Shaping a minibinder against integration host factor subunit alpha

A phenylalanine in a loop of the target lay against both helices of the starting design, a 64-residue minibinder. That target was the alpha subunit of integration host factor, a bacterial DNA-bending protein. All structures were computed, and calculation rather than measurement decided whether a change strengthened, weakened or preserved binding.

Target sequence: MAQTLTRADLAERLHAEIGLSRAESSDLVEGVLNEISAALLNGENVKLSSFGSFMLRKKGLRIGRNPKTGVEVPIQPRTVLTFRPSQLLRQHIND

Starting binder: MSEENRRRKRELYRIFEELAIAAGQIMLEGLQAMGFSDEEIERRINAALQRIAELFERVAKQFD

Round 1 made p.Ile15Pro and p.Ile45Met in the starting design, which served as the current lead. Binder Ile15, in the first helix, touched target Leu14 and Ile18; Ile45, in the second, touched target Phe54 and Leu81. The variant was predicted to be a worse binder. It could not be placed reliably, perhaps because proline disrupts a helix's backbone hydrogen bonds.

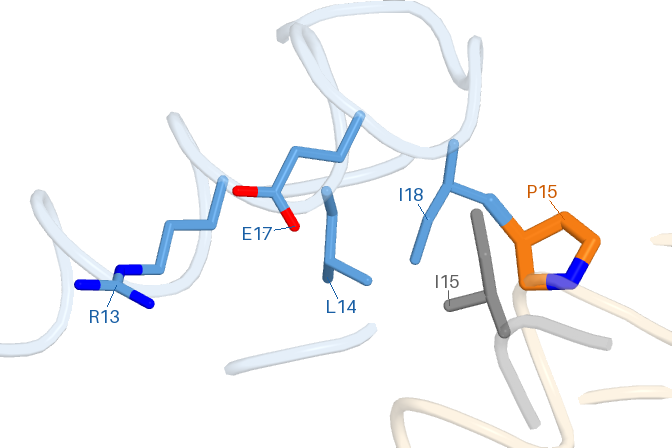
The p.Ile15Pro change near target Leu14 and Ile18, with the old side chain gray, the new one orange and target residues blue. Here and below, any dashes link polar atoms that lie close in one sampled model; the text counts only contacts that most of the models share.

Round 2 made p.Phe16Asp and p.Phe56Val. Binder Phe16 lay against target Phe51, the loop phenylalanine, and Leu89; Phe56 met target Leu28. Compared with the current lead, the pair produced looser predicted binding. No dependable arrangement emerged. Removing both rings and putting a charge against nonpolar surface was probably costly.

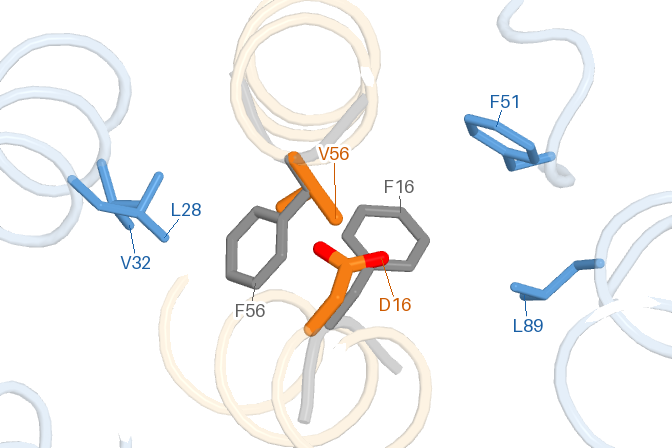
The p.Phe16Asp and p.Phe56Val variant laid onto the earlier pose, near target Leu28, Phe51 and Leu89.

Round 3 made p.Arg10Asn and p.Leu55Phe. Binder Arg10 touched target Ile93 and hydrogen-bonded to the Asp95 backbone, while Leu55 rested on target Gly31 and Val32. According to the model, binding decreased. The binder's position was uncertain, but asparagine may have lacked reach, or the ring may have fitted poorly against the target helix.

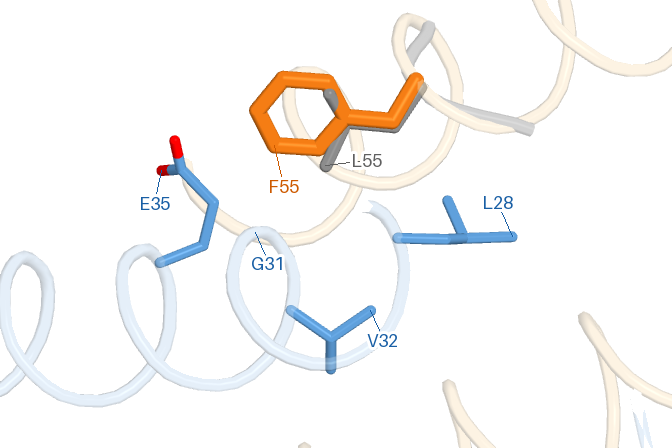
The p.Leu55Phe change beside target Gly31 and Val32.

Round 4 made p.Tyr13Lys and p.Ile15Glu. Binder Tyr13 contacted target Phe51, Leu89 and His92; Ile15 met target Leu14 and Ile18. With both changes present, the binder's hold was expected to loosen. No trustworthy contacts could be read, although burying charges on such nonpolar patches would plausibly hurt.

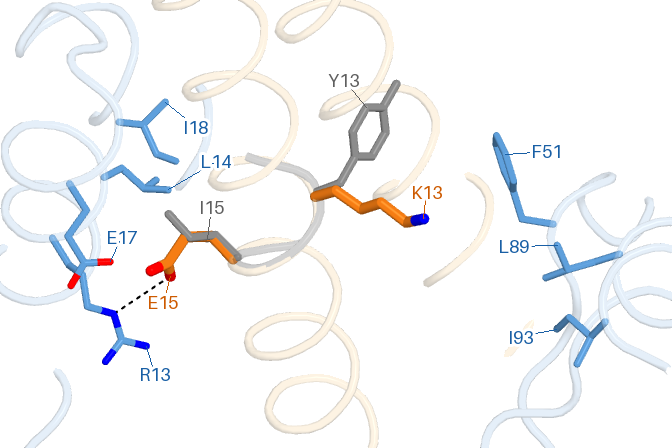
The p.Tyr13Lys and p.Ile15Glu changes among target Leu14, Ile18, Phe51 and Leu89.

Round 5 made p.Leu28Phe and p.Leu49Phe. Binder Leu28 touched target Leu56; Leu49 touched target Ser49, Ser53, Phe54 and Phe83. The variant was predicted to grip more tightly and became the current lead. Phe28 additionally reached target strand residues Thr79 and Leu81. Phe49 exchanged target Ser53 for Phe51 and Gly52, and binder Gln50 gained a hydrogen bond to target Ser49. The rings likely covered the nonpolar surface more fully, with Phe49 joining an aromatic cluster, though their contributions could not be separated.

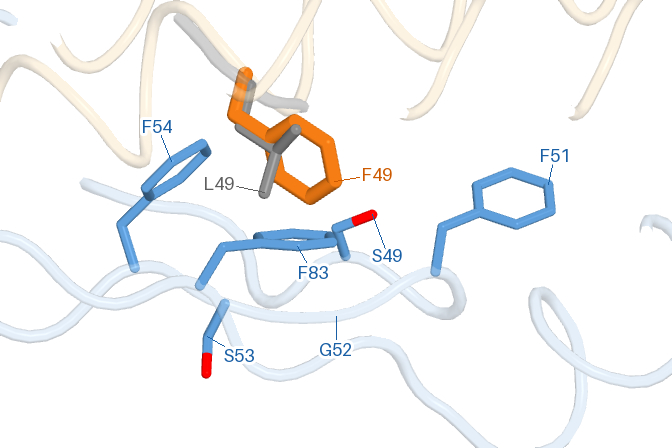
The p.Leu49Phe change among target Phe51, Phe54 and Phe83.

Round 6 made p.Ile41Phe and p.Arg43Asn. Binder Ile41 touched target Leu56; Arg43 touched target Val46 and hydrogen-bonded to the Glu44 backbone. The variant was computed to be a worse binder than the current lead. Both new residues kept the packing partners, and binder Leu12 reached target Ile18, but the hydrogen bond vanished. Asparagine's shorter reach may explain the decline.

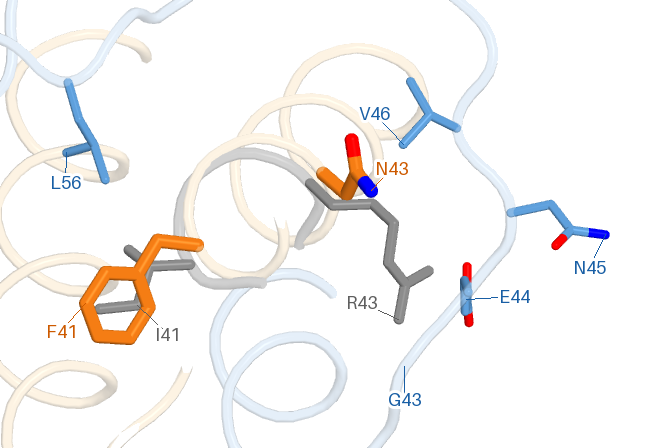
The p.Ile41Phe and p.Arg43Asn changes near target Glu44, Val46 and Leu56.

Round 7 made p.Phe49Leu and p.Val59Tyr. Binder Phe49 occupied the aromatic cluster, and Val59 touched target Leu20 and Leu28. The changes produced looser modelled binding. Tyr59 added target Glu24, but Leu49 lost target Phe51 and Gly52, and binder Arg8 lost its hydrogen bond to the target Ile18 backbone. The losses apparently outweighed the gains.

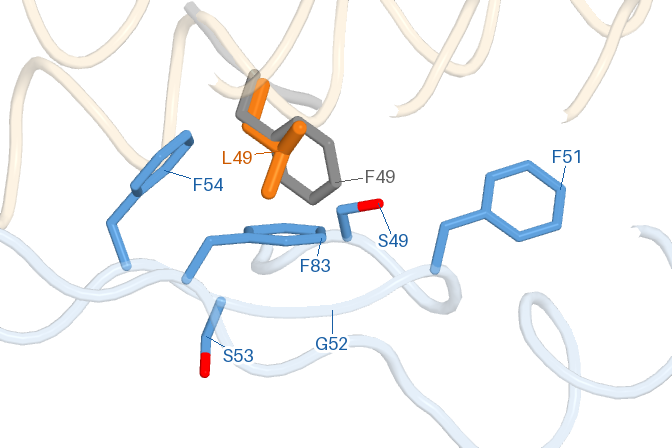
The p.Phe49Leu change beside target Phe51, Gly52 and Phe54.

Round 8 made p.Asn46Trp and p.Gln62Tyr. Binder Asn46 touched target Phe54 and hydrogen-bonded to its backbone; Gln62 only grazed target Leu20 and Glu24. According to the model, binding decreased sharply, and the binder could not be positioned with confidence. Tryptophan may have been too bulky where a small amide had met the target strand.

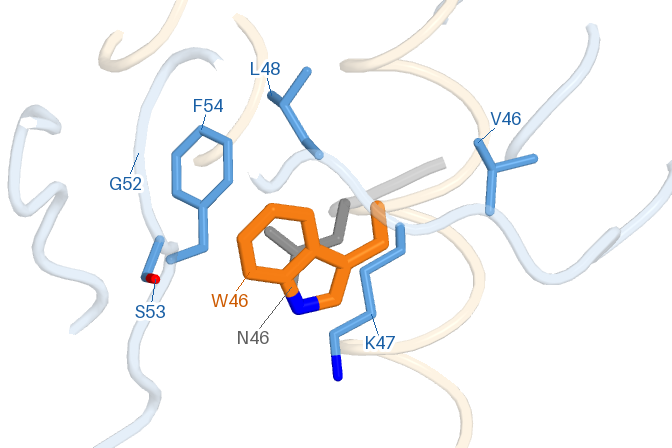
The p.Asn46Trp change near target Leu48, Ser53 and Phe54.

Round 9 made p.Glu42Trp and p.Phe49Glu. Binder Glu42 lay along target Met55 and Leu56, hydrogen-bonding to the latter's backbone, while Phe49 sat among the target's phenylalanines. With these changes, the hold was expected to loosen greatly. The geometry remained unresolved. A charge among aromatic rings was a likely cause, though tryptophan's bulk could have contributed.

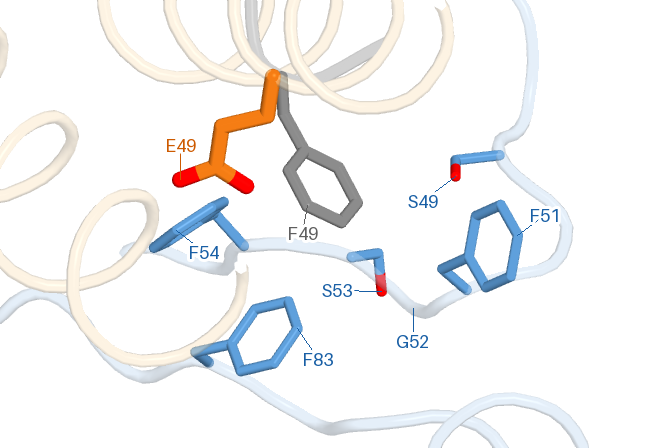
The p.Phe49Glu change, laid onto the earlier pose, among target Phe51, Phe54 and Phe83.

Round 10 made p.Arg14Met and p.Leu55Asn. Binder Arg14 touched target Ile93 and hydrogen-bonded to its backbone; Leu55 covered target Gly31 and Val32. The variant was predicted to grip more loosely than the current lead. Met14 kept the contact without the bond, while Asn55 merely brushed target Leu28. Losing leucine's nonpolar cover probably mattered.

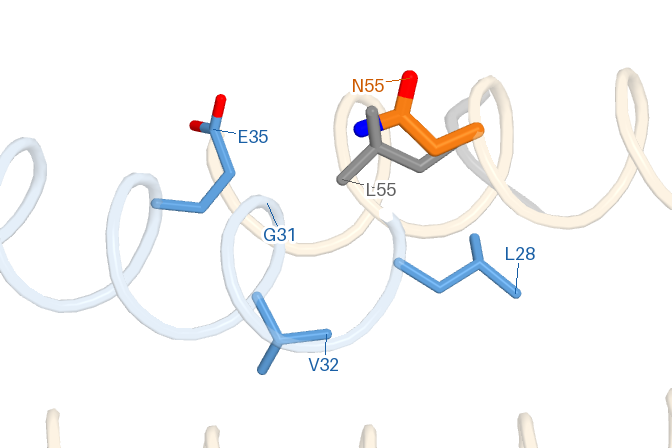
The p.Leu55Asn change near target Leu28, Gly31 and Val32.

Round 11 made p.Glu17Ala and p.Phe49Leu. Binder Glu17 touched target Phe83, Leu89 and Ile93 and formed a salt bridge with Arg90; Phe49 filled the aromatic cluster. The variant was a worse predicted binder. Ala17 lost the bridge and scarcely reached the target, and Leu49 again gave up target Phe51 and Gly52. Either loss could have been responsible.

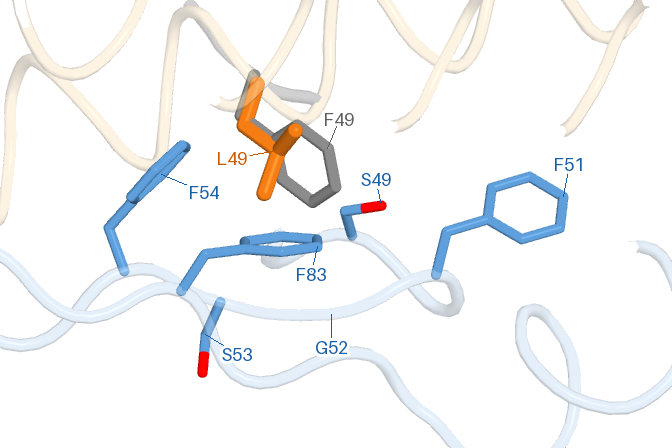
The p.Phe49Leu change among target Ser49, Phe51 and Phe83.

Round 12 made p.Ile15Tyr and p.Phe49Leu. Binder Ile15 touched target Arg13, Leu14 and Ile18, and Phe49 held its place in the cluster. Relative to the current lead, the pair produced far looser computed binding. Tyr15 kept those neighbours and hydrogen-bonded to the target Leu10 backbone, but Leu49 lost target Phe51 and Gly52, and binder Arg8 and Gln50 lost hydrogen bonds. Tyrosine's bulk may have shifted the first helix, compounding the loss at 49.

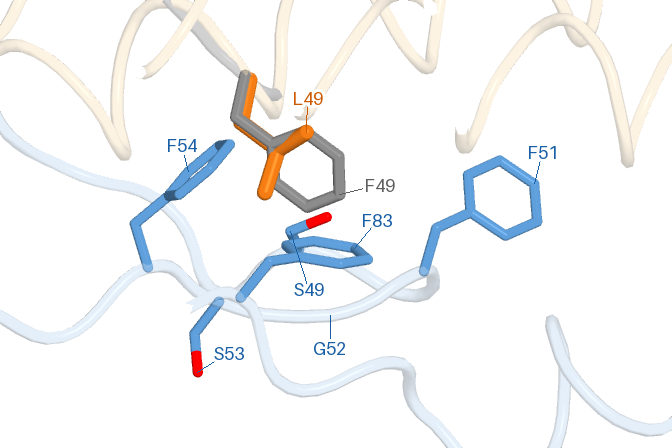
The p.Phe49Leu change beside target Phe51, Ser53 and Phe54.

Round 13 made p.Leu19Trp and p.Ile26Tyr. Binder Leu19 touched target Leu10 and Val32, while Ile26 only skimmed target Ile36. According to the model, binding increased, and the variant became the current lead. Trp19 spanned target Leu10, Leu14 and Val29, and Tyr26 settled against target Ile36. Binder Glu11 also no longer sat near the like-charged target Glu17. The larger rings probably filled spare room along the target's helices.

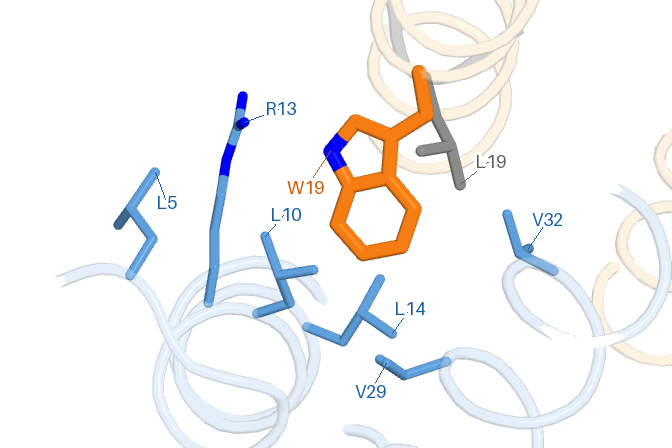
The p.Leu19Trp change among target Leu10, Leu14 and Val29.

Round 14 made p.Arg14Val and p.Phe28Met. Binder Arg14 touched and hydrogen-bonded to target Ile93; Phe28 covered target Leu56, Thr79 and Leu81. With both changes, the predicted hold stayed about the same, and the current lead was retained. Val14 kept the contact but not the bond, and Met28 kept target Leu56 and Leu81. Nonpolar packing seemed sufficient at both positions, pointing to position 49 in round 5 and 55 in round 10 as the likelier causes.

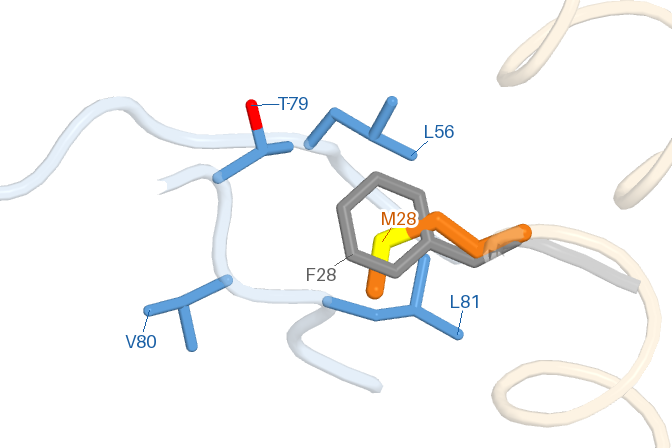
The p.Phe28Met change near target Leu56, Thr79 and Leu81.

Round 15 made p.Trp19Leu and p.Ile21Pro. Binder Trp19 contacted target Leu10, Leu14 and Val29; Ile21 contacted target Phe83. The variant was predicted to grip far more loosely. Leu19 met target Leu5 and Val32 instead, Pro21 made no lasting contact, and binder Phe49 lost target Phe51. Proline probably distorted the helix, adding to the cost of removing tryptophan.

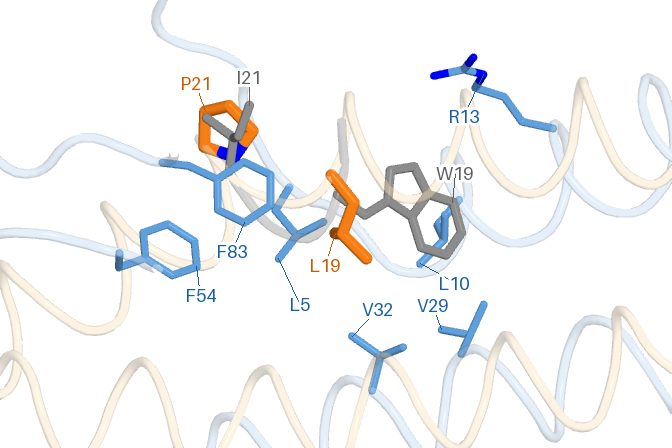
The p.Trp19Leu and p.Ile21Pro changes near target Leu10, Val32 and Phe83.

Round 16 made p.Ala23Ile and p.Gly30Ala. Binder Ala23 touched target Ile36, and Gly30 grazed target Leu40. The variant was computed to be a better binder and became the current lead. Both positions kept their partners, while binder Met27 reached target Leu40 and Arg44 hydrogen-bonded to that leucine's backbone. Other contacts disappeared, so contacts alone did not explain the gain. Isoleucine may have packed more fully, and alanine favors a helix more than glycine does.

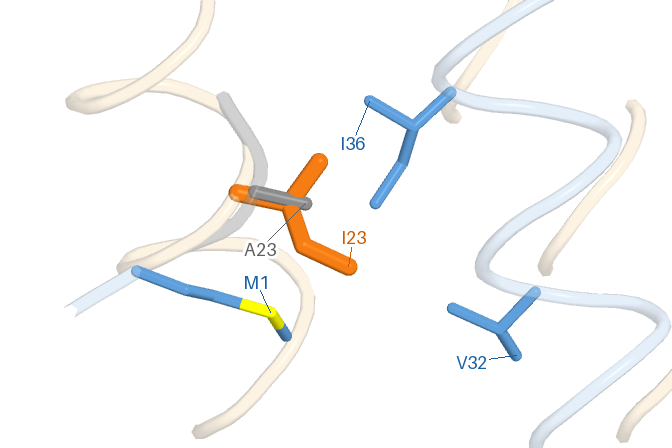
The p.Ala23Ile change beside target Val32 and Ile36.

Round 17 made p.Asp38Ile and p.Leu55Met. Binder Asp38 touched target Leu56, and Leu55 touched target Gly31 and Val32. The pair produced looser predicted binding than the current lead. Both kept their partners and Met55 added target Glu35, leaving the cause unclear. Methionine's flexibility might have carried a cost.

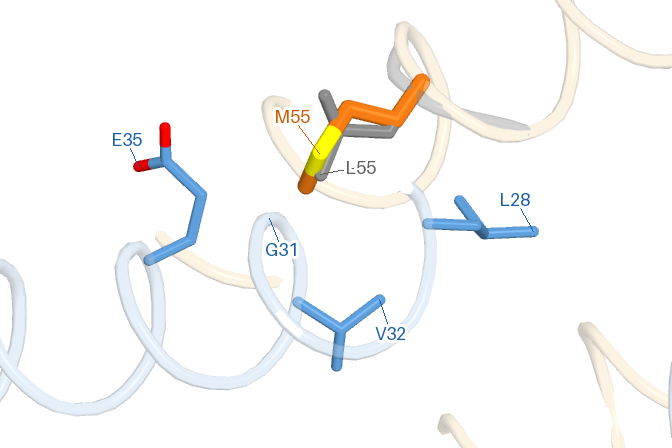
The p.Leu55Met change near target Gly31, Val32 and Glu35.

The best design came from round 16 and carried p.Leu19Trp, p.Ala23Ile, p.Ile26Tyr, p.Leu28Phe, p.Gly30Ala and p.Leu49Phe. It was predicted to bind far better than the start, with a confidently modelled interface.

Final binder: MSEENRRRKRELYRIFEEWAIAIGQYMFEALQAMGFSDEEIERRINAAFQRIAELFERVAKQFD

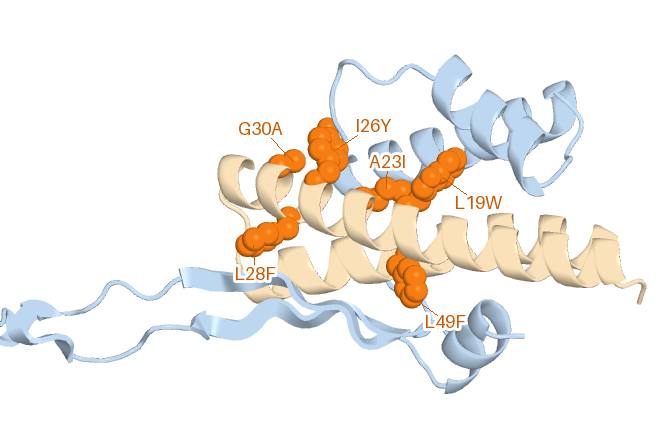
The whole final complex, with the target pale blue, the binder pale orange and side chains differing from the start as orange spheres.

Because changes came in pairs, preferences at single positions remained inferences. The predictions favored a broad nonpolar interface, with phenylalanine at binder position 49 among target Phe51, Phe54 and Phe83, and tryptophan at 19 against target Leu10, Leu14 and Val29. They also favored binder Ile23 and Tyr26 against target Ile36, with alanine at 30. Binder position 28 appeared to accept phenylalanine or methionine, and 14 arginine or valine.

Larger was not always better: the predictions favored keeping the binder's medium-sized Ile15 and Leu55, along with its aromatic Tyr13, Phe16 and Phe56 and its polar Glu17, Arg43 and Asn46. They disfavored variants with proline in the first helix, new charges against nonpolar patches, or bulky rings at binder positions 15, 46 and 55.